# Designing a nanobody against an Allokutzneria DUF3558 protein

The target is a DUF3558 domain-containing protein from Allokutzneria, possibly a single domain of it.

Target sequence: MPDHPVRRLGLIAVVLAVAITGCTTSQAGTAIPQDTITEVARPAATTTRRADRPRELKLDNIRPCELLTPAQRQELKIDQPFKELTEYNFNAPVCDFHSNPETASIVFVVLLDRDADFFAPGKLAAETRAIRVLGFPAFEAHVKQGKPGNEGCSVNVGVADGQVLRTQYVEQGRYKDPLSHEELCRRATRNAEIAVGNLLARG

Starting nanobody, numbered sequentially rather than by an antibody scheme: EVQLQASGGGLVQAGGSLRLSCAASRSLATSYSTGWYRQAPGKQRELVASINRGGDTYYPDSVKGRFAISRDNAENTVYLQMNSLKPEDTAVYYCNTEVMMEIEFWGQGTQVTVSS

Computed backbone of the complex, before any changes:
């Protein structure tokens, strides 16, 4: 079994021995159960939304089809008219930029009703990791069991409180030479960087 | 969320046909992809048909030419037509939709049994 000794904090005996016994015992003076105190005195949920980004990039007035310039669309081999859609399960604006040469689409989704934590590891049936996109917290994910020729990777960037810019690079019938998950995710992350960079340039 | 209900399974003789239905509680027209999987006892679940948002279909070689997936957007339903059934097709069949890739929903299985 390959273990990560660094992940086993038991090897850091200094941390365990020093911090645990003294501080915990002094807290035993509180009469109120932890559930009650935790529930009443939990401001952390509101503050964690804002702690971790360079600034807020509000999406309230952003149309996702404006997130690539014409020059960027050409460079990314987007050769089809973009499709403006609504994702009904999230009531979210969507733009689909399709490339026939790549047999794939770049998709942007503007989510105005959740934080990026929705996409964190363990929340969905996906292979997920935390990344940064131009300093913004983000989650990169791909399905564990995809459909051949139609796989993709998403990058969900926490751009503001309760707002996520979701980028997808998705194959659309690419049966002959499907891309690896690594390459799908590299492309999704690149496209997220382009879109976030464009948002930063506007404001 | 999207609820999927698979139906249409049953017992059929080899060489026969069945049509499975997967009724969705919401439109599947914008789903990234929708598909049918099967799982026989002691085996891994395997994809047997998929249809993407653009209408492109995929089948593994084991069922190609015998199975056909279709989608009726007006009825929020995906079908699997299974022809020339073999005993090896005996399995529980599941439908699945990927609304946005890793955001996916599964139906409960429907049993298909092909007798020799």
């Amino acid at each position: 079994m390959p273990d990560h000794p660094v992940r086993r904090l038991g090897l850091i005996a200094v941390v365990l021995a020093v911090a645990i016994t003294g501080c915990t015992t002094s807290q035993a003076g509180t009469a109120i159960p932890q559930d009650t105190i935790t529930e009443v005195a939990r401001p952390a949920a509101t503050t964690t939304r804002r702690a971790d980004r360079p600034r807020e990039l509000k999406l309230d007035n952003i149309r996702p089809c404006e997130l690539l310039t014409p020059a960027q669309r050409q460079e990314l081999k987007i050769d089809q008219p973009f499709k403006e859609l609504t994702e009904y399960n999230f009531n979210a604006p969507v733009c689909d930029f399709h490339s026939n040469p790549e047999t794939a689409s770049i998709v942007f989704v503007v989510l105005l009703d959740r934080d990026a934590d929705f996409f964190a590891p363990g929340k969905l049936a996906a292979e997920t990791r935390a990344i940064r996109v131009l300093g913004f917290p983000a989650f990169e994910a791909h399905v564990k069991q995809g459909k051949p020729g139609n796989e993709g990777c998403s990058v969900n960037v926490g751009v503001a409180d309760g707002q996520v810019l979701r980028t997808q690079y998705v194959e659309q019938g690419r049966y002959k030479d499907p891309l690896s998950h690594e390459e799908l995710c590299r492309r999704a992350t690149r496209n997220a960087e382009i879109a976030v960079g464009n948002l930063l340039a506007r404001g | 969320e999207v609820q999927l209900q698979a139906s249409g399974g049953g017992l059929v003789q080899a060489g026969g046909s069945l049509r499975l239905s997967c009724a969705a509680s919401r439109s599947l027209a914008t789903s990234y992809s929708t598909g049918w999987y099967r799982q026989a006892p002691g085996k891994q679940r395997e994809l047997v048909a998929s249809i993407n948002r653009g209408g492109d279909t995929y089948y593994p070689d084991s069922v190609k030419g015998r199975f056909a997936i279709s989608r009726d957007n007006a009825e929020n339903t995906v079908y699997l037509q299974m022809n020339s059934l073999k005993p090896e097709d005996t399995a529980v069949y599941y439908c699945n939709t990927e609304v946005m890739m890793e955001i996916e929903f599964w139906g409960q299985g429907t049993q298909v049994t092909v007798s020799s």

All structures and binding effects here are computed, not measured.

## 1. Position 33

Q: What happens to predicted affinity when S33->G enters the binder's CDR1?

A: It rises, and this becomes the working design. The serine rests against target K147, which glycine only grazes. Binder E98 now lies closer against that lysine, and binder V99 meets target N89, so removing the side chain may let CDR3 settle in.

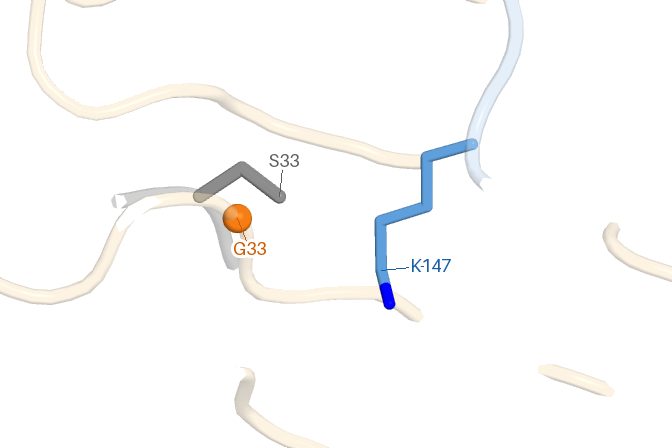
S33->G beside target K147, with the old side chain gray, the new one orange and target residues blue. In every panel, a dashed line is a polar contact in that particular model; the description keeps to bonds found in a majority of the models.

## 2. Position 98

Q: How does E98->R in CDR3 compare with the working design?

A: It probably underperforms by a wide margin and is dropped. The glutamate forms a salt bridge with target K147, whereas arginine lies against target Q145. The binder shifts, and its Y37, L47 and S50 lose contacts with K147. Removing the lysine's negative partner likely unsettles the whole pocket around it.

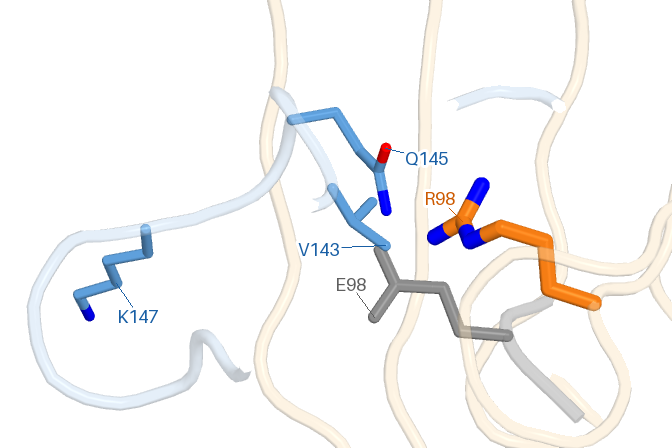
E98->R with target V143, Q145 and K147.

## 3. Position 52

Q: Does N52->K in CDR2 reduce predicted binding?

A: Yes, sharply, so N52 stays. The asparagine hydrogen-bonds to target N150. Lysine still touches N150 but bonds to target Y175 instead, and the binder moves. A short, neutral side chain seems to suit this spot better than a long, charged one.

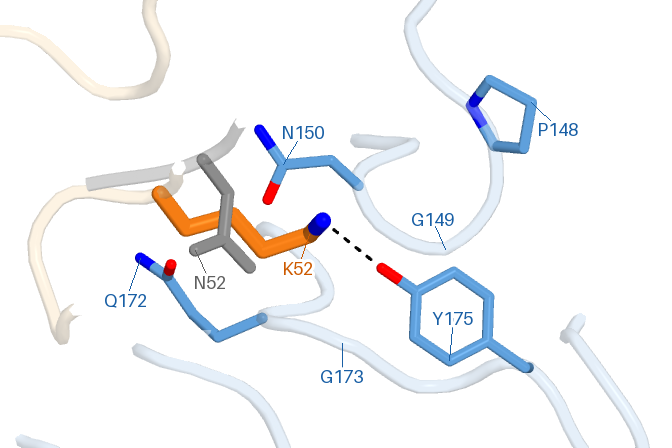
N52->K with target N150, Y175 and their neighbours.

## 4. Position 105

Q: What does F105->P in CDR3 do to modelled binding?

A: It impairs binding severely and is discarded. Neither residue makes lasting contact with the target, yet the binder shifts, losing hydrogen bonds from its Y32 to target Q168 and its Y37 to target K147. The effect is presumably indirect, with proline altering the base of the loop.

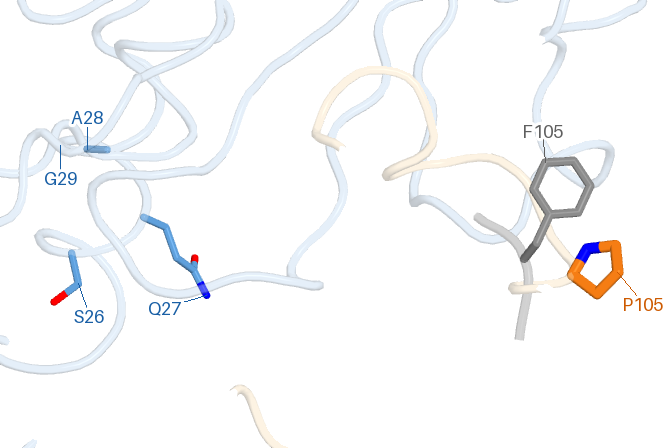
F105->P with target S26, Q27, A28 and G29.

## 5. Positions 56 and 100

Q: What happens to predicted affinity with D56->N + M100->V?

A: It falls steeply, and the pair is set aside. In CDR2, both versions of residue 56 lean on target Y175. In CDR3, methionine reaches target E87, F90, V109 and R166, with a backbone hydrogen bond to R166, while valine keeps only F90. Valine looks too short for this pocket, though the pairing leaves its share of the loss uncertain.

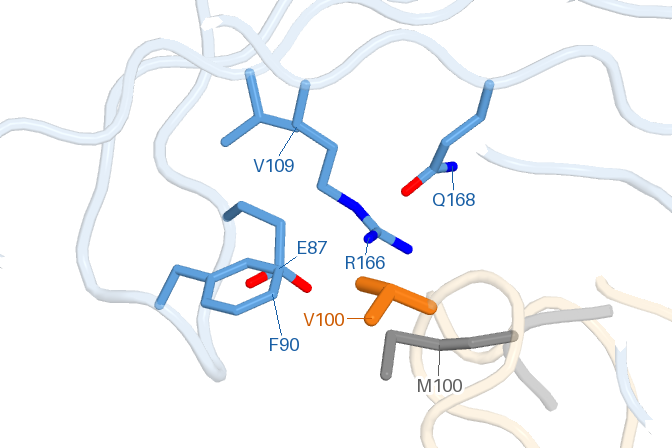
M100->V with target E87, F90, V109 and R166.

## 6. Positions 98 and 104

Q: How does E98->Y + E104->L in CDR3 measure up to the working design?

A: It probably does far worse and is not kept. Binder E98 pairs with target K147, and binder E104 touches target V143. With both replaced, the binder cannot be placed reliably, so the new contacts are unknown. Losing the salt bridge would fit step 2, but either substitution could contribute.

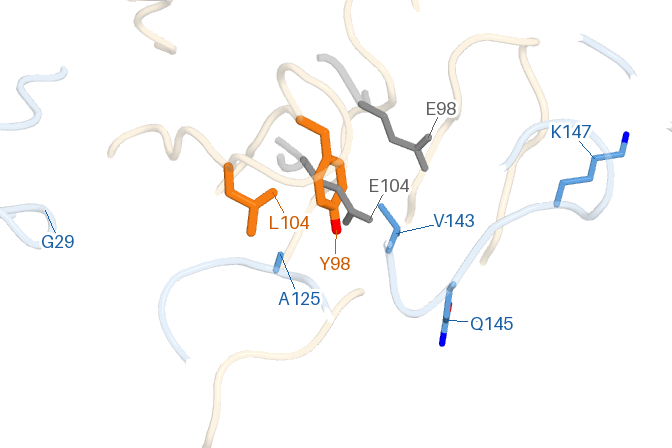
E98->Y + E104->L with target V143, Q145 and K147.

## 7. Position 100

Q: Does M100->F in CDR3 reduce predicted binding?

A: No, binding holds about level, and the working design is unchanged. Phenylalanine keeps methionine's contacts and adds target L111, so the pocket appears to accept a large ring. CDR1 gains contacts with target L85, E87 and Y88, perhaps offset by binder L47 leaving target K147 and binder E102 leaving target A141.

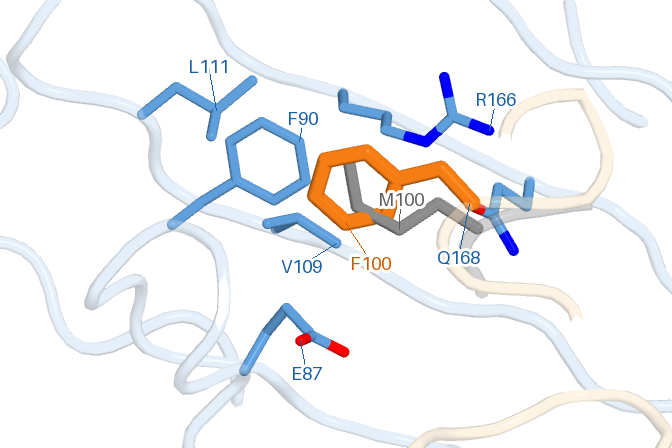
M100->F with target F90, V109, L111 and R166.

## 8. Position 103

Q: What does I103->P in CDR3 do to modelled binding?

A: It weakens binding greatly, so I103 remains. Isoleucine makes a hydrophobic contact with target F90, while the proline variant has no dependable bound arrangement. Proline restricts the backbone and removes its amide hydrogen, which may distort the loop.

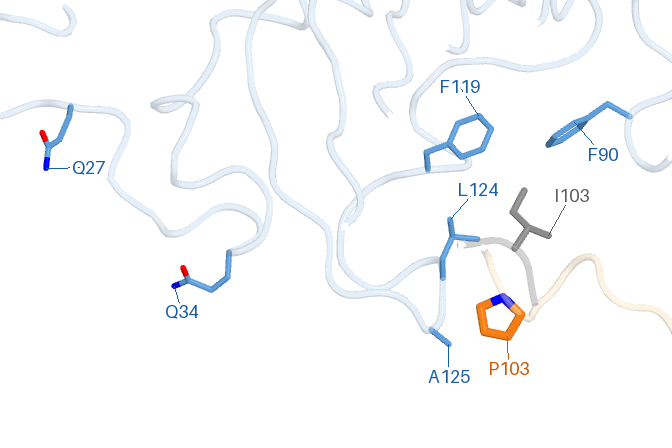
I103->P with target F90, F119 and L124.

## 9. Positions 54 and 56

Q: What happens to predicted affinity when G54->R + D56->N enters CDR2?

A: It rises, and both substitutions join the working design. Glycine has no steady partner, but arginine hydrogen-bonds to target H98 and lies along target Q172. Binder N56 keeps target Y175 and adds G173. Binder T30 also engages target L85 and E87, although binder M100 loses E87 and V109. The broader CDR2 footprint plausibly explains the gain, but neither substitution is tested alone.

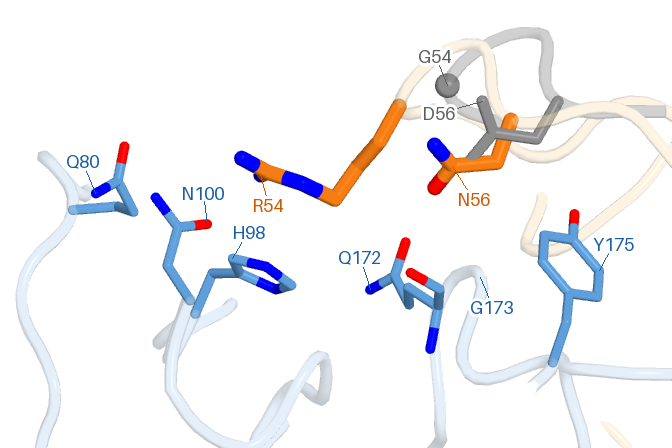
G54->R + D56->N with target H98, Q172, G173 and Y175.

## 10. Positions 34 and 56

Q: How does T34->W + N56->H compare with the working design?

A: It probably matches it and is not adopted. In CDR1, tryptophan only brushes target K147, as threonine does, so its bulk adds little contact. In CDR2, histidine keeps target G173 and trades Y175 for a hydrogen bond to the backbone of target Q172, possibly an even exchange.

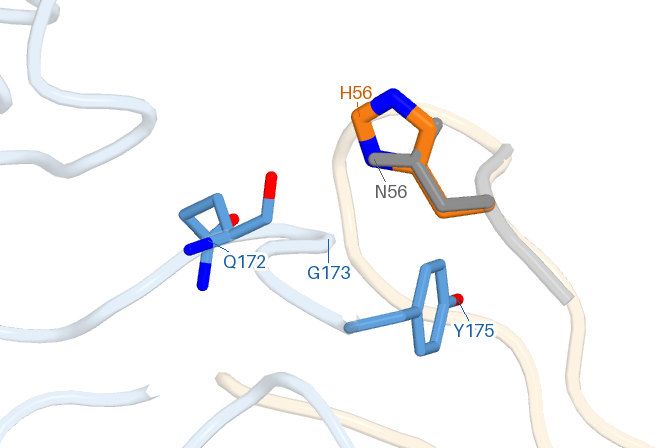
N56->H with target Q172, G173 and Y175.

## 11. Positions 53 and 100

Q: Does R53->S + M100->F reduce predicted binding?

A: No, it increases it, and both are carried forward. In CDR2, arginine's salt bridge with target D96 gives way to a hydrogen bond from serine to target Q172. Binder Y32 now bonds to D96 and leaves target Q168, perhaps using room the arginine frees. In CDR3, phenylalanine keeps target F90, F119 and R166 and adds E87, V109, L111 and a backbone bond to R166. M100->F alone is neutral in step 7, but on a different background, so the credit cannot be divided.

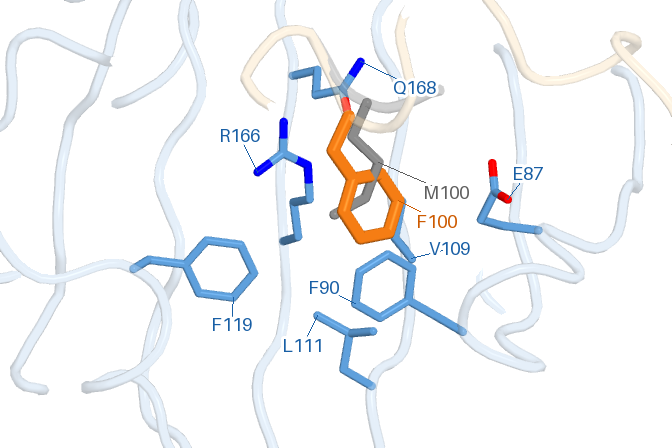
M100->F with target F90, V109, L111, F119 and R166.

## 12. Positions 99 and 100

Q: What does V99->N + F100->E in CDR3 do to modelled binding?

A: It impairs binding heavily, and neither is kept. Valine nestles against target E87, N89 and F90, while asparagine finds no regular partner. Glutamate retains only target F90 and the backbone bond to R166. The binder shifts, and its V2, R26 and T30 lose contacts. Polar side chains probably suit this largely hydrophobic patch poorly, even with an arginine nearby.

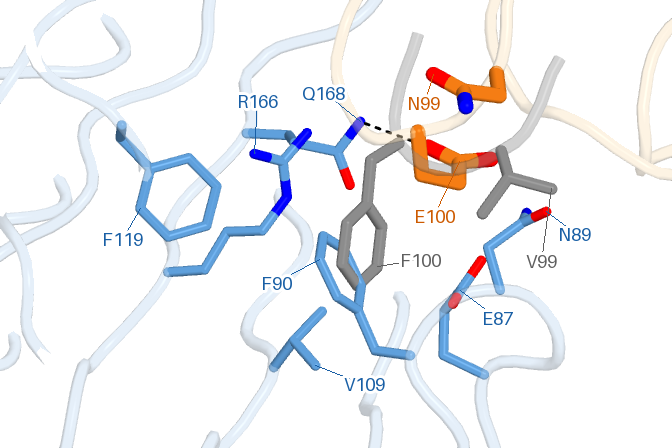
V99->N + F100->E with target E87, N89, F90 and R166.

## 13. Positions 99 and 103

Q: What happens to predicted affinity with V99->Y + I103->L in CDR3?

A: It drops a long way, so the working design stands. Tyrosine keeps only target N89 of valine's partners. Leucine keeps target F90 but loses isoleucine's contacts with F118 and L124. Hydrogen bonds from binder V2, R26 and Y32 also disappear. Shape seems to matter alongside hydrophobicity, though either substitution could be responsible.

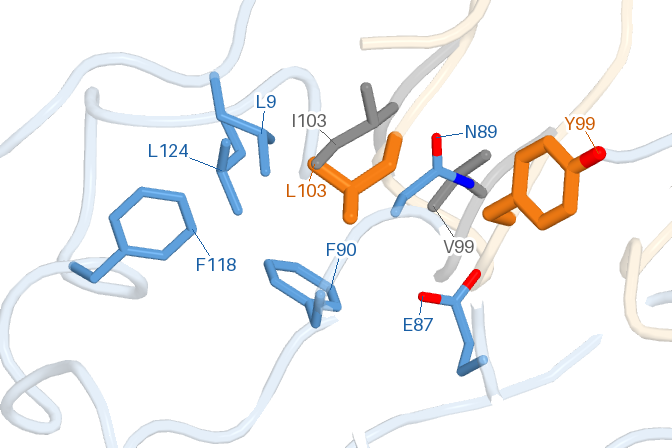
V99->Y + I103->L with target N89, F90, F118 and L124.

## 14. Positions 54 and 58

Q: How does R54->H + Y58->L in CDR2 fare against the working design?

A: It probably underperforms and is left behind. Histidine avoids arginine's like-charge approach to target K83 and swaps the hydrogen bond to target H98 for bonds to target S105 and Q172. Leucine touches target K147 but gives up tyrosine's contacts with P148 and Y175, and binder Y32 loses target D96 and V107. These losses may outweigh the new bonds.

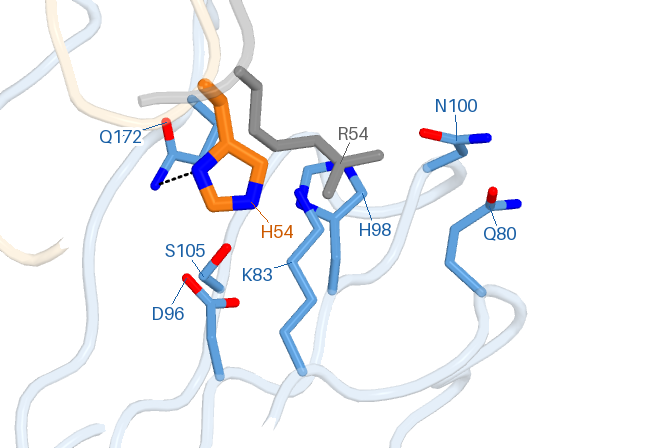
R54->H with target K83, H98, S105 and Q172.

## 15. Positions 96 and 102

Q: Does N96->L + E102->P in CDR3 reduce predicted binding?

A: Yes, drastically, and the pair is rejected. Binder N96 hydrogen-bonds to target K147, while binder E102 bonds to target S154 and forms a salt bridge with target R166. Neither new side chain can supply such bonds, and no trustworthy complex emerges, so their separate effects are unknown.

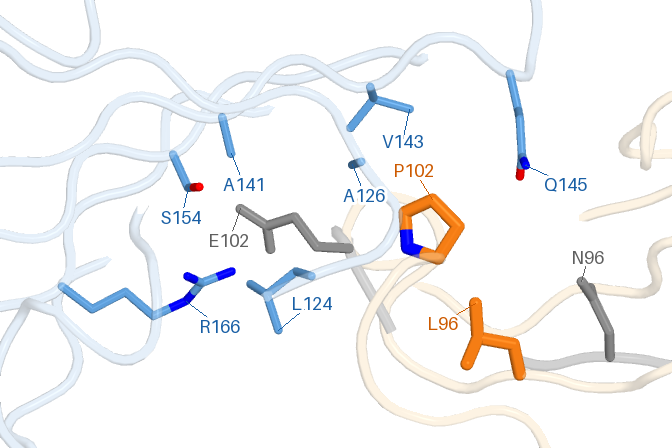
N96->L + E102->P with target A126, S154 and R166.

## The resulting design

The best design overall comes from step 11 and carries S33->G + R53->S + G54->R + D56->N + M100->F. It is predicted to bind far better than the start, with a confidently modelled interface.

Final sequence: EVQLQASGGGLVQAGGSLRLSCAASRSLATSYGTGWYRQAPGKQRELVASINSRGNTYYPDSVKGRFAISRDNAENTVYLQMNSLKPEDTAVYYCNTEVFMEIEFWGQGTQVTVSS

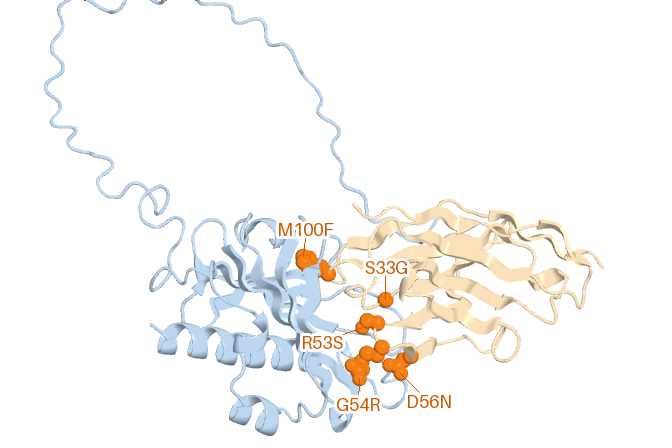
The whole final complex, with the target pale blue, the binder pale orange and side chains that differ from the start as orange spheres.

## What this target wants

The predictions favor a CDR3 with a hydrophobic centre and well-placed acids. Binder position 100 suits phenylalanine or methionine, filling the pocket at target F90, V109 and R166. On the binder, compact V99 and I103 also meet F90, and M101 lies against target Q168 and V170, although it is never varied. Binder E98 and N96 hold target K147, and binder E102 pairs with target R166.

Around that core, the models favor glycine at binder position 33, with Y32 reaching target D96. In CDR2 they favor short polar residues at 52 and 53, arginine at 54, asparagine or histidine at 56, and tyrosine at 58 against target P148 and Y175. Much of this evidence comes from paired substitutions.

The predictions argue against reversing the charge at binder position 98, lysine at 52, and proline at 103 or 105. With less certainty, they also disfavor proline at 102, a short or acidic residue at 100, and a polar or bulky one at 99.